# Reshaping a minibinder against an Aestuariibaculum DUF2383 protein

The surface covered by the binder is a helical face of the DUF2383 domain-containing protein from Aestuariibaculum, together with an adjoining loop. It offers aromatic and aliphatic side chains, scattered charges and a stretch of accessible backbone.

Target sequence: MNSGRVFYKVNELLVFNSGVEKVYLEAYDSVENEELKTFFNERAFERNQFSKDLKTEMESIEDKSSQPAGLSTNFYEIWRNFRNLILMDNENGLLNEVYRLKEVSVEMYNQLLMEPNLPLSVCKLLGKQRDSIQASMNTMKRELTLVY

Starting 63-residue minibinder: MSEELKKYFEKLEKAKSFDEALDIYFELLEENDNVEVYIQDLGKDKVKVIVKDKDGNILFEKN

Modelled complex:
Amino acid sequence: MNSGRVFYKVNELLVFNSGVEKVYLEAYDSVENEELKTFFNERAFERNQFSKDLKTEMESIEDKSSQPAGLSTNFYEIWRNFRNLILMDNENGLLNEVYRLKEVSVEMYNQLLMEPNLPLSVCKLLGKQRDSIQASMNTMKRELTLVY
Amino acid sequence: MSEELKKYFEKLEKAKSFDEALDIYFELLEENDNVEVYIQDLGKDKVKVIVKDKDGNILFEKN
């Protein structure tokens, strides 16, 4: 029985999504291109909504973990790369880093979805959020290929 | 314990939300990458925070 494990893993994803939101908000504040500003604002809003829904779902998880969660090493490196690319005014590099961040996100969701004994409501929420990220990745992949 | 870390721990002690703690974590990361910060939302203006060094020693803890 690993019920506290589910709570911990969802909390880990919550911490991650909230971190991603802040990365997108920093990019929103820093880029001058209005289309990029709109893009980052929408990405930040999406992660904010993911975090709110995860927080709500965690309230219904019966066996709660007492262990807080941190951000992964991959996240820290992506965050630092975002800041460097913004300072260098490298908009294409920045979009590539967004794509990489979405790849990391999908990986985290898929790993959590493989957990045994995941409550059905958690599975549905995680699948919905992951599918949303995947859809945006598919759109970006086409656009990045065209900018080549 | 460095004076730089002490100021972040004082901020973390006063943090009342997950978002506040996360903001402080991002500030800390800009100046110090030798620590890890762990956060848990406890709801109702409460947040659990643990700061560890690279060896896993707890440098700061609050509920």

The binder's second helix lies across target L14, V15, S18, K22, L71 and W79, while its first strand runs beside the target loop at P68 to G70. All structures and effects on binding here are a model's predictions, plausible but unmeasured. Each round is compared with the incumbent, the best design so far.

## Round 1: Q40A

Q40A is computed to be favorable and is carried forward. This first-strand position gives up a hydrogen bond to the backbone of target S65 but still rests on target P68. Binder I39 now reaches target V15, and binder Y25 bonds to the backbone of target L71, so the smaller residue may let the binder settle differently.

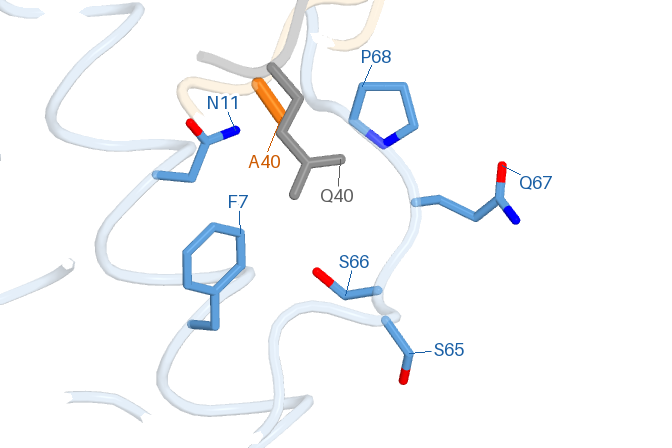
Q40A beside target S65 and P68, with the old side chain gray, the new one orange and target residues blue. Here and below, any dashes link polar atoms that lie close in one sampled model; the discussion ignores those that don't recur across predictions.

## Round 2: F26I+Y38N+I39M

F26I+Y38N+I39M brings a large predicted loss. In the second helix, F26 spans target S18, G19, K22, L71 and W79, whereas isoleucine reaches only W79. On the strand, N38 stays against the loop and M39 loses target V15. Thinner packing is a plausible cause, though no single substitution can be blamed.

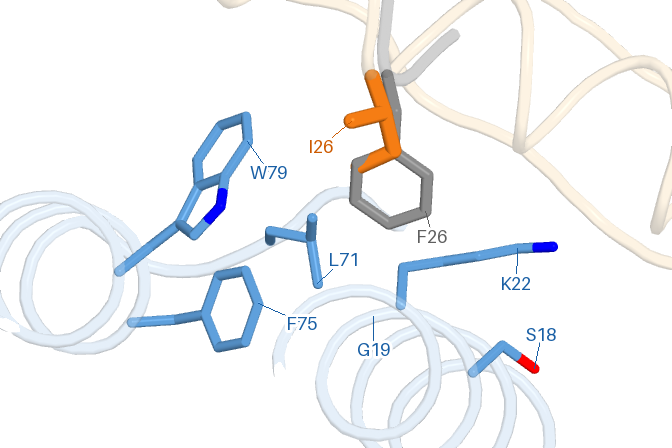
F26I among target S18, K22, L71 and W79.

## Round 3: Y25W+E30Q+Y38I

Y25W+E30Q+Y38I is computed to be strongly unfavorable. In the incumbent, Y25 lies on target L71, E30 pairs with target R83, and Y38 covers the target loop. The variant cannot be placed reliably, so there are no new contacts to interpret.

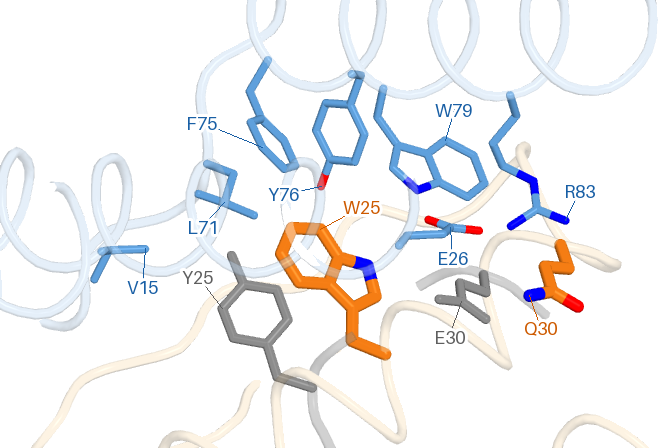
E30Q and Y25W with target E26, L71, W79 and R83.

## Round 4: Y25K+E30Q+Y38L

With Y25K+E30Q+Y38L, the predicted loss is again large, and the binding geometry is uncertain. Two interface rings disappear, along with the charge that pairs with target R83. Both this round and the last combine E30Q with an aliphatic residue at 38, but neither isolates a cause.

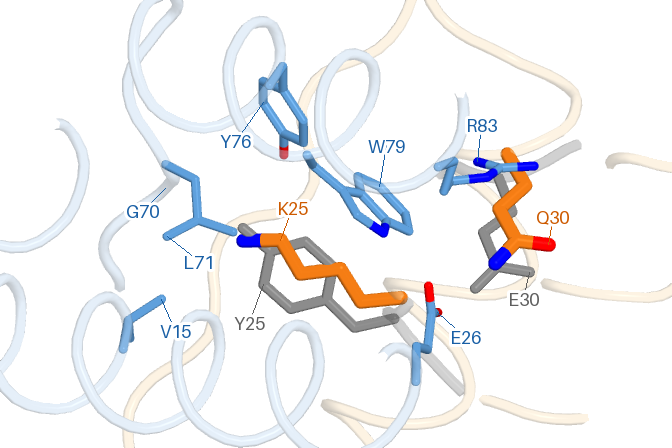
E30Q and Y25K near target E26, L71 and R83.

## Round 5: I50V

I50V is computed to be unfavorable. This second-strand residue still touches target P68 with one carbon fewer. Elsewhere, binder I39 loses target V15 and binder Y25 moves its hydrogen bond from target L71 to Y76, suggesting a shift in how the binder sits.

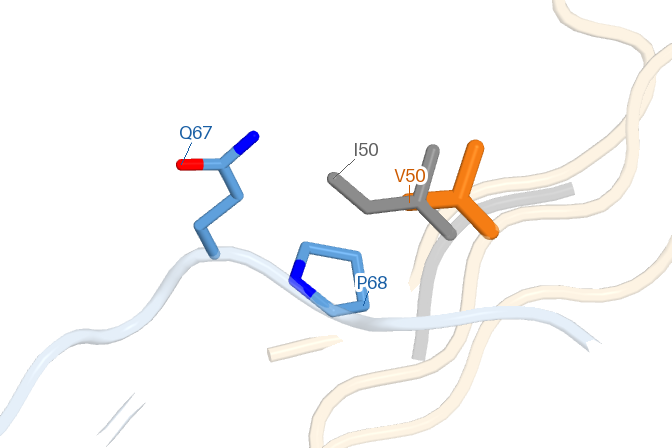
I50V next to target Q67 and P68.

## Round 6: I39Y

I39Y produces a large predicted loss. Isoleucine fits against target V15 while its backbone bonds to target N11 and A69; with tyrosine, no dependable arrangement emerges. The ring may be too bulky for a spot where the two backbones meet.

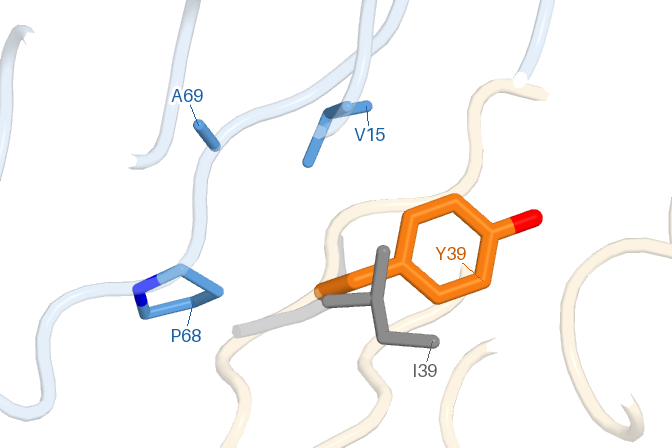
I39Y with target V15, P68 and A69.

## Round 7: E30D+I39Q+I50L

The combination E30D+I39Q+I50L is computed to be very unfavorable. Binder D30 keeps the salt bridge to target R83 but leaves W79, and binder Q39 loses target V15 and N11. Binder L50 remains on target P68. Lost nonpolar contact on both helix and strand may contribute.

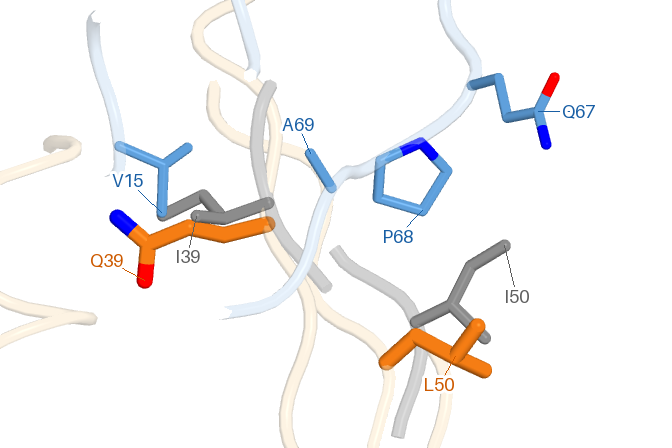
I39Q and I50L around target V15, P68 and A69.

## Round 8: D41F

D41F gives a predicted gain and joins the incumbent. The first-strand aspartate offers only a backbone hydrogen bond to target N11. Phenylalanine keeps it and nestles among target L14, K55, M58 and E59. Lysine and glutamate have hydrocarbon stems beneath their charges, so these residues probably form a nonpolar seat better suited to a ring than to a carboxylate.

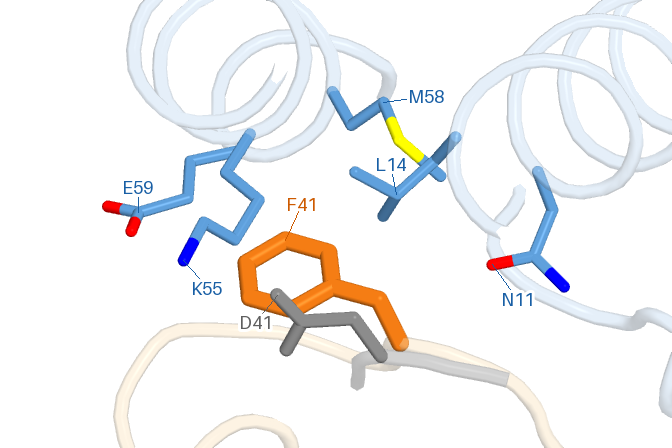
D41F among target N11, L14, K55, M58 and E59.

## Round 9: E4K+F18Y+I39L

E4K+F18Y+I39L is computed to be favorable, and all three are kept. Binder F18, in the second helix, touches only target L14 at this stage; tyrosine adds target V15 and K55 and a hydrogen bond to S18. Binder L39 retains both backbone bonds but loses target V15, and K4, in the binder's first helix, makes no lasting contact. The tyrosine is an appealing explanation, but it is not tested alone.

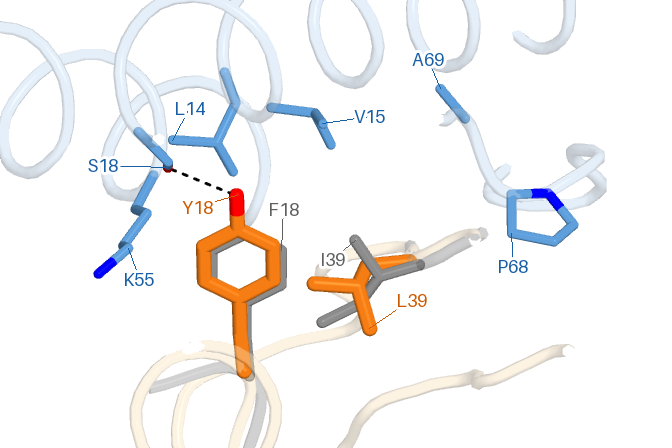
F18Y and I39L with target L14, V15, S18, K55 and A69.

## Round 10: K44G

K44G comes out as a predicted loss. The binder's loop lysine only grazes target E59, while glycine makes a backbone hydrogen bond to it, and binder L42 moves from target F7 to S66. These contacts do not explain the result; added loop flexibility might.

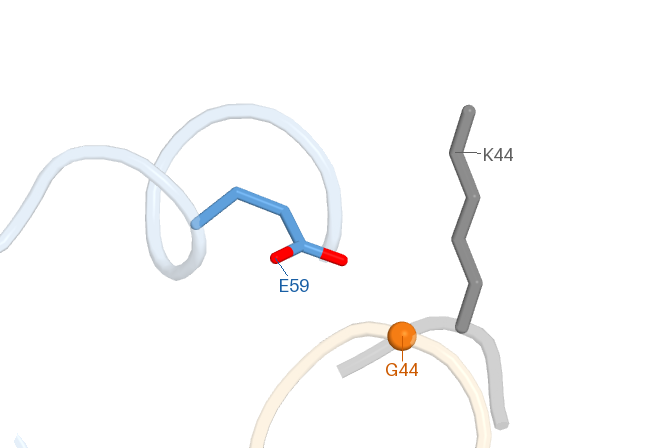
K44G beside target E59.

## Round 11: Y38R

Y38R is computed to be roughly neutral, and the incumbent stands. Arginine still lies along target P68 and A69, trading contact with G70 for a hydrogen bond to the P68 backbone. A ring is apparently dispensable here if a long side chain covers the loop.

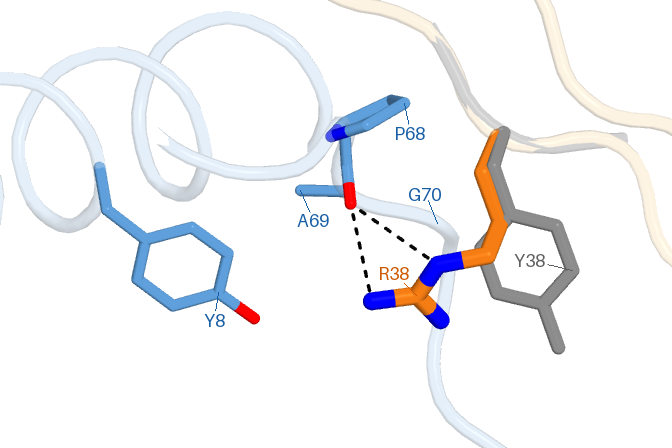
Y38R along target P68, A69 and G70.

## Round 12: Y18F+Y38F+L42V

A predicted loss follows Y18F+Y38F+L42V. Without its hydroxyl, binder residue 18 cannot bond to target S18, and it also leaves K55. Binder F38 preserves the loop contacts, while the shorter V42 scarcely reaches target F7. This fits a useful role for the Y18 hydroxyl without proving one.

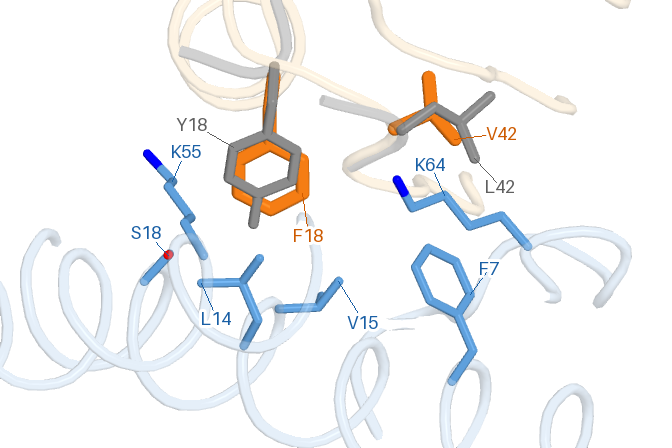
Y18F and L42V with target F7, L14, S18 and K55.

## Round 13: Y25V+F26V+E30K

Y25V+F26V+E30K yields a predicted gain and becomes the incumbent. Binder E30 pairs with target K22 but sits near the like charge of target E26. Lysine instead bridges to E26 and lies against target F75 and W79, while binder D23 takes over K22.

Binder V25 nearly loses target L71, and V26 exchanges target W79 for F75. Better charge matching and a less bulky helix face may work together, but their shares cannot be separated.

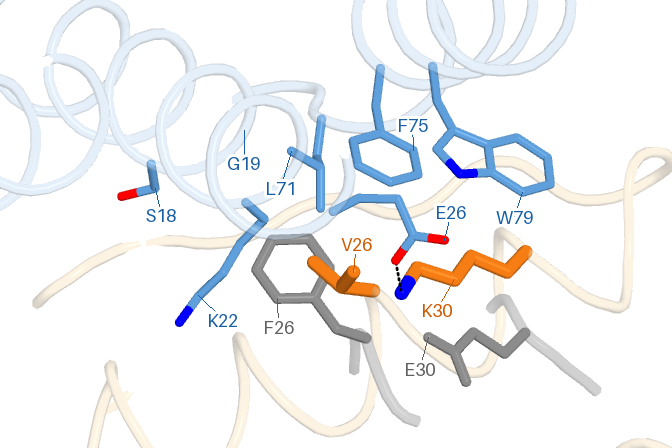
F26V and E30K facing target K22, E26, F75 and W79.

## Round 14: D19N+K30A+F41V

D19N+K30A+F41V is computed to be highly unfavorable, with no trustworthy placement of the binder. It removes the charges that pair with target K55 and E26, plus the ring seated by target L14 and M58. Any of these could matter.

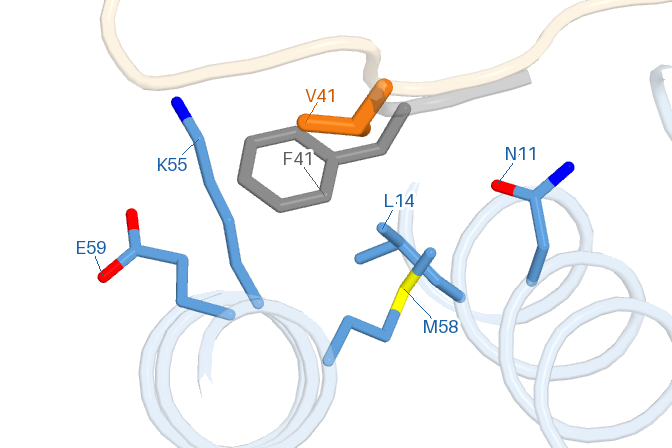
F41V with target L14, K55, M58 and E59.

## Round 15: Y18S+L42Y+G43R

For Y18S+L42Y+G43R, the predicted loss is large. The serine bonds to target K55 but abandons L14, V15 and S18. Binder Y42 and R43 engage target E62, while binder F41 loses target M58 and E59. The new peripheral contacts seem poor compensation for central packing.

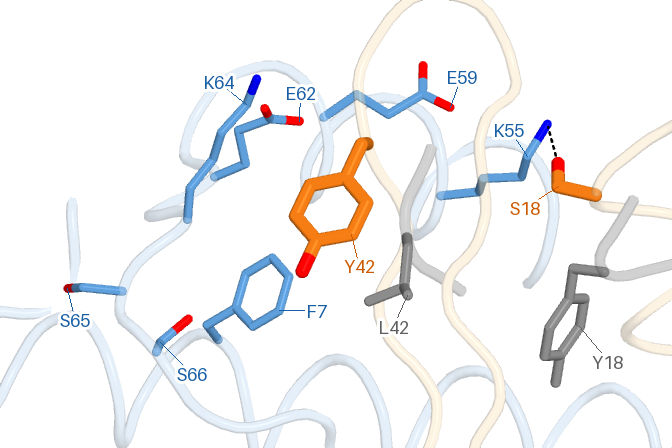
L42Y and Y18S near target K55, E62 and K64.

## Round 16: L22E

L22E is computed to be unfavorable. Both side chains touch target S18 and K22 from the second helix, and glutamate forms no salt bridge despite the nearby lysine. The partners are unchanged, so the cost may lie in partly burying a carboxylate.

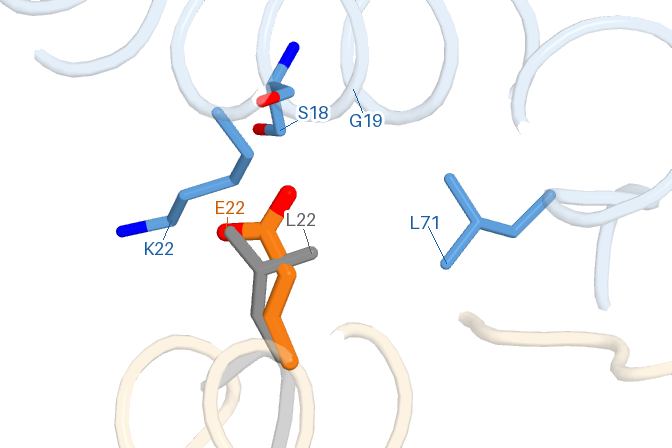
L22E against target S18 and K22.

## Round 17: L29F+K30M+F41L

L29F+K30M+F41L leads to a large predicted loss. Binder F29 swaps target S72 for Y76, and M30 keeps target W79 but cannot pair with E26. Binder L41 touches only target F7 and M58, and binder Y18 loses its bond to target S18. Hydrophobicity alone seems not to replace matched shape and charge.

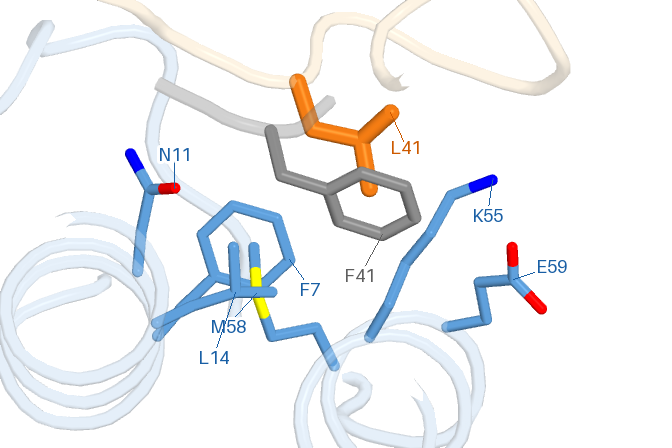
F41L among target F7, N11, L14 and M58.

## What this target wants

The best design is the incumbent from round 13, a large predicted gain over the start with a confidently modelled interface. It carries E4K+F18Y+Y25V+F26V+E30K+I39L+Q40A+D41F.

Final sequence: MSEKLKKYFEKLEKAKSYDEALDIVVELLKENDNVEVYLAFLGKDKVKVIVKDKDGNILFEKN

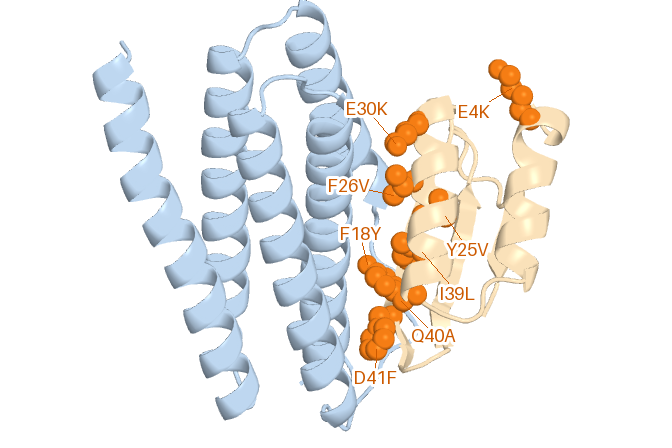
The final complex, with the target pale blue, the binder pale orange and side chains that differ from the start as orange spheres.

The predictions favor a binder strand whose backbone, at V37 and L39, pairs with target L71 and A69. Single substitutions support a small alanine at 40 and isoleucine at 50 against target P68, and phenylalanine at 41 beside target L14 and M58. Binder position 38 accepts tyrosine or arginine.

On the helix, they favor tyrosine at 18 and nonpolar leucine at 22 over target S18, with valines at 25 and 26 and leucine at 29. Charges are complementary, with binder D19, D23 and K30 meeting target K55, K22 and E26. Most of this helix evidence comes from combined substitutions.

The predictions argue against tyrosine at 39, glutamate at 22 and glycine at 44, and against combinations that strip the rings from 18 or 41 or the charge from 30.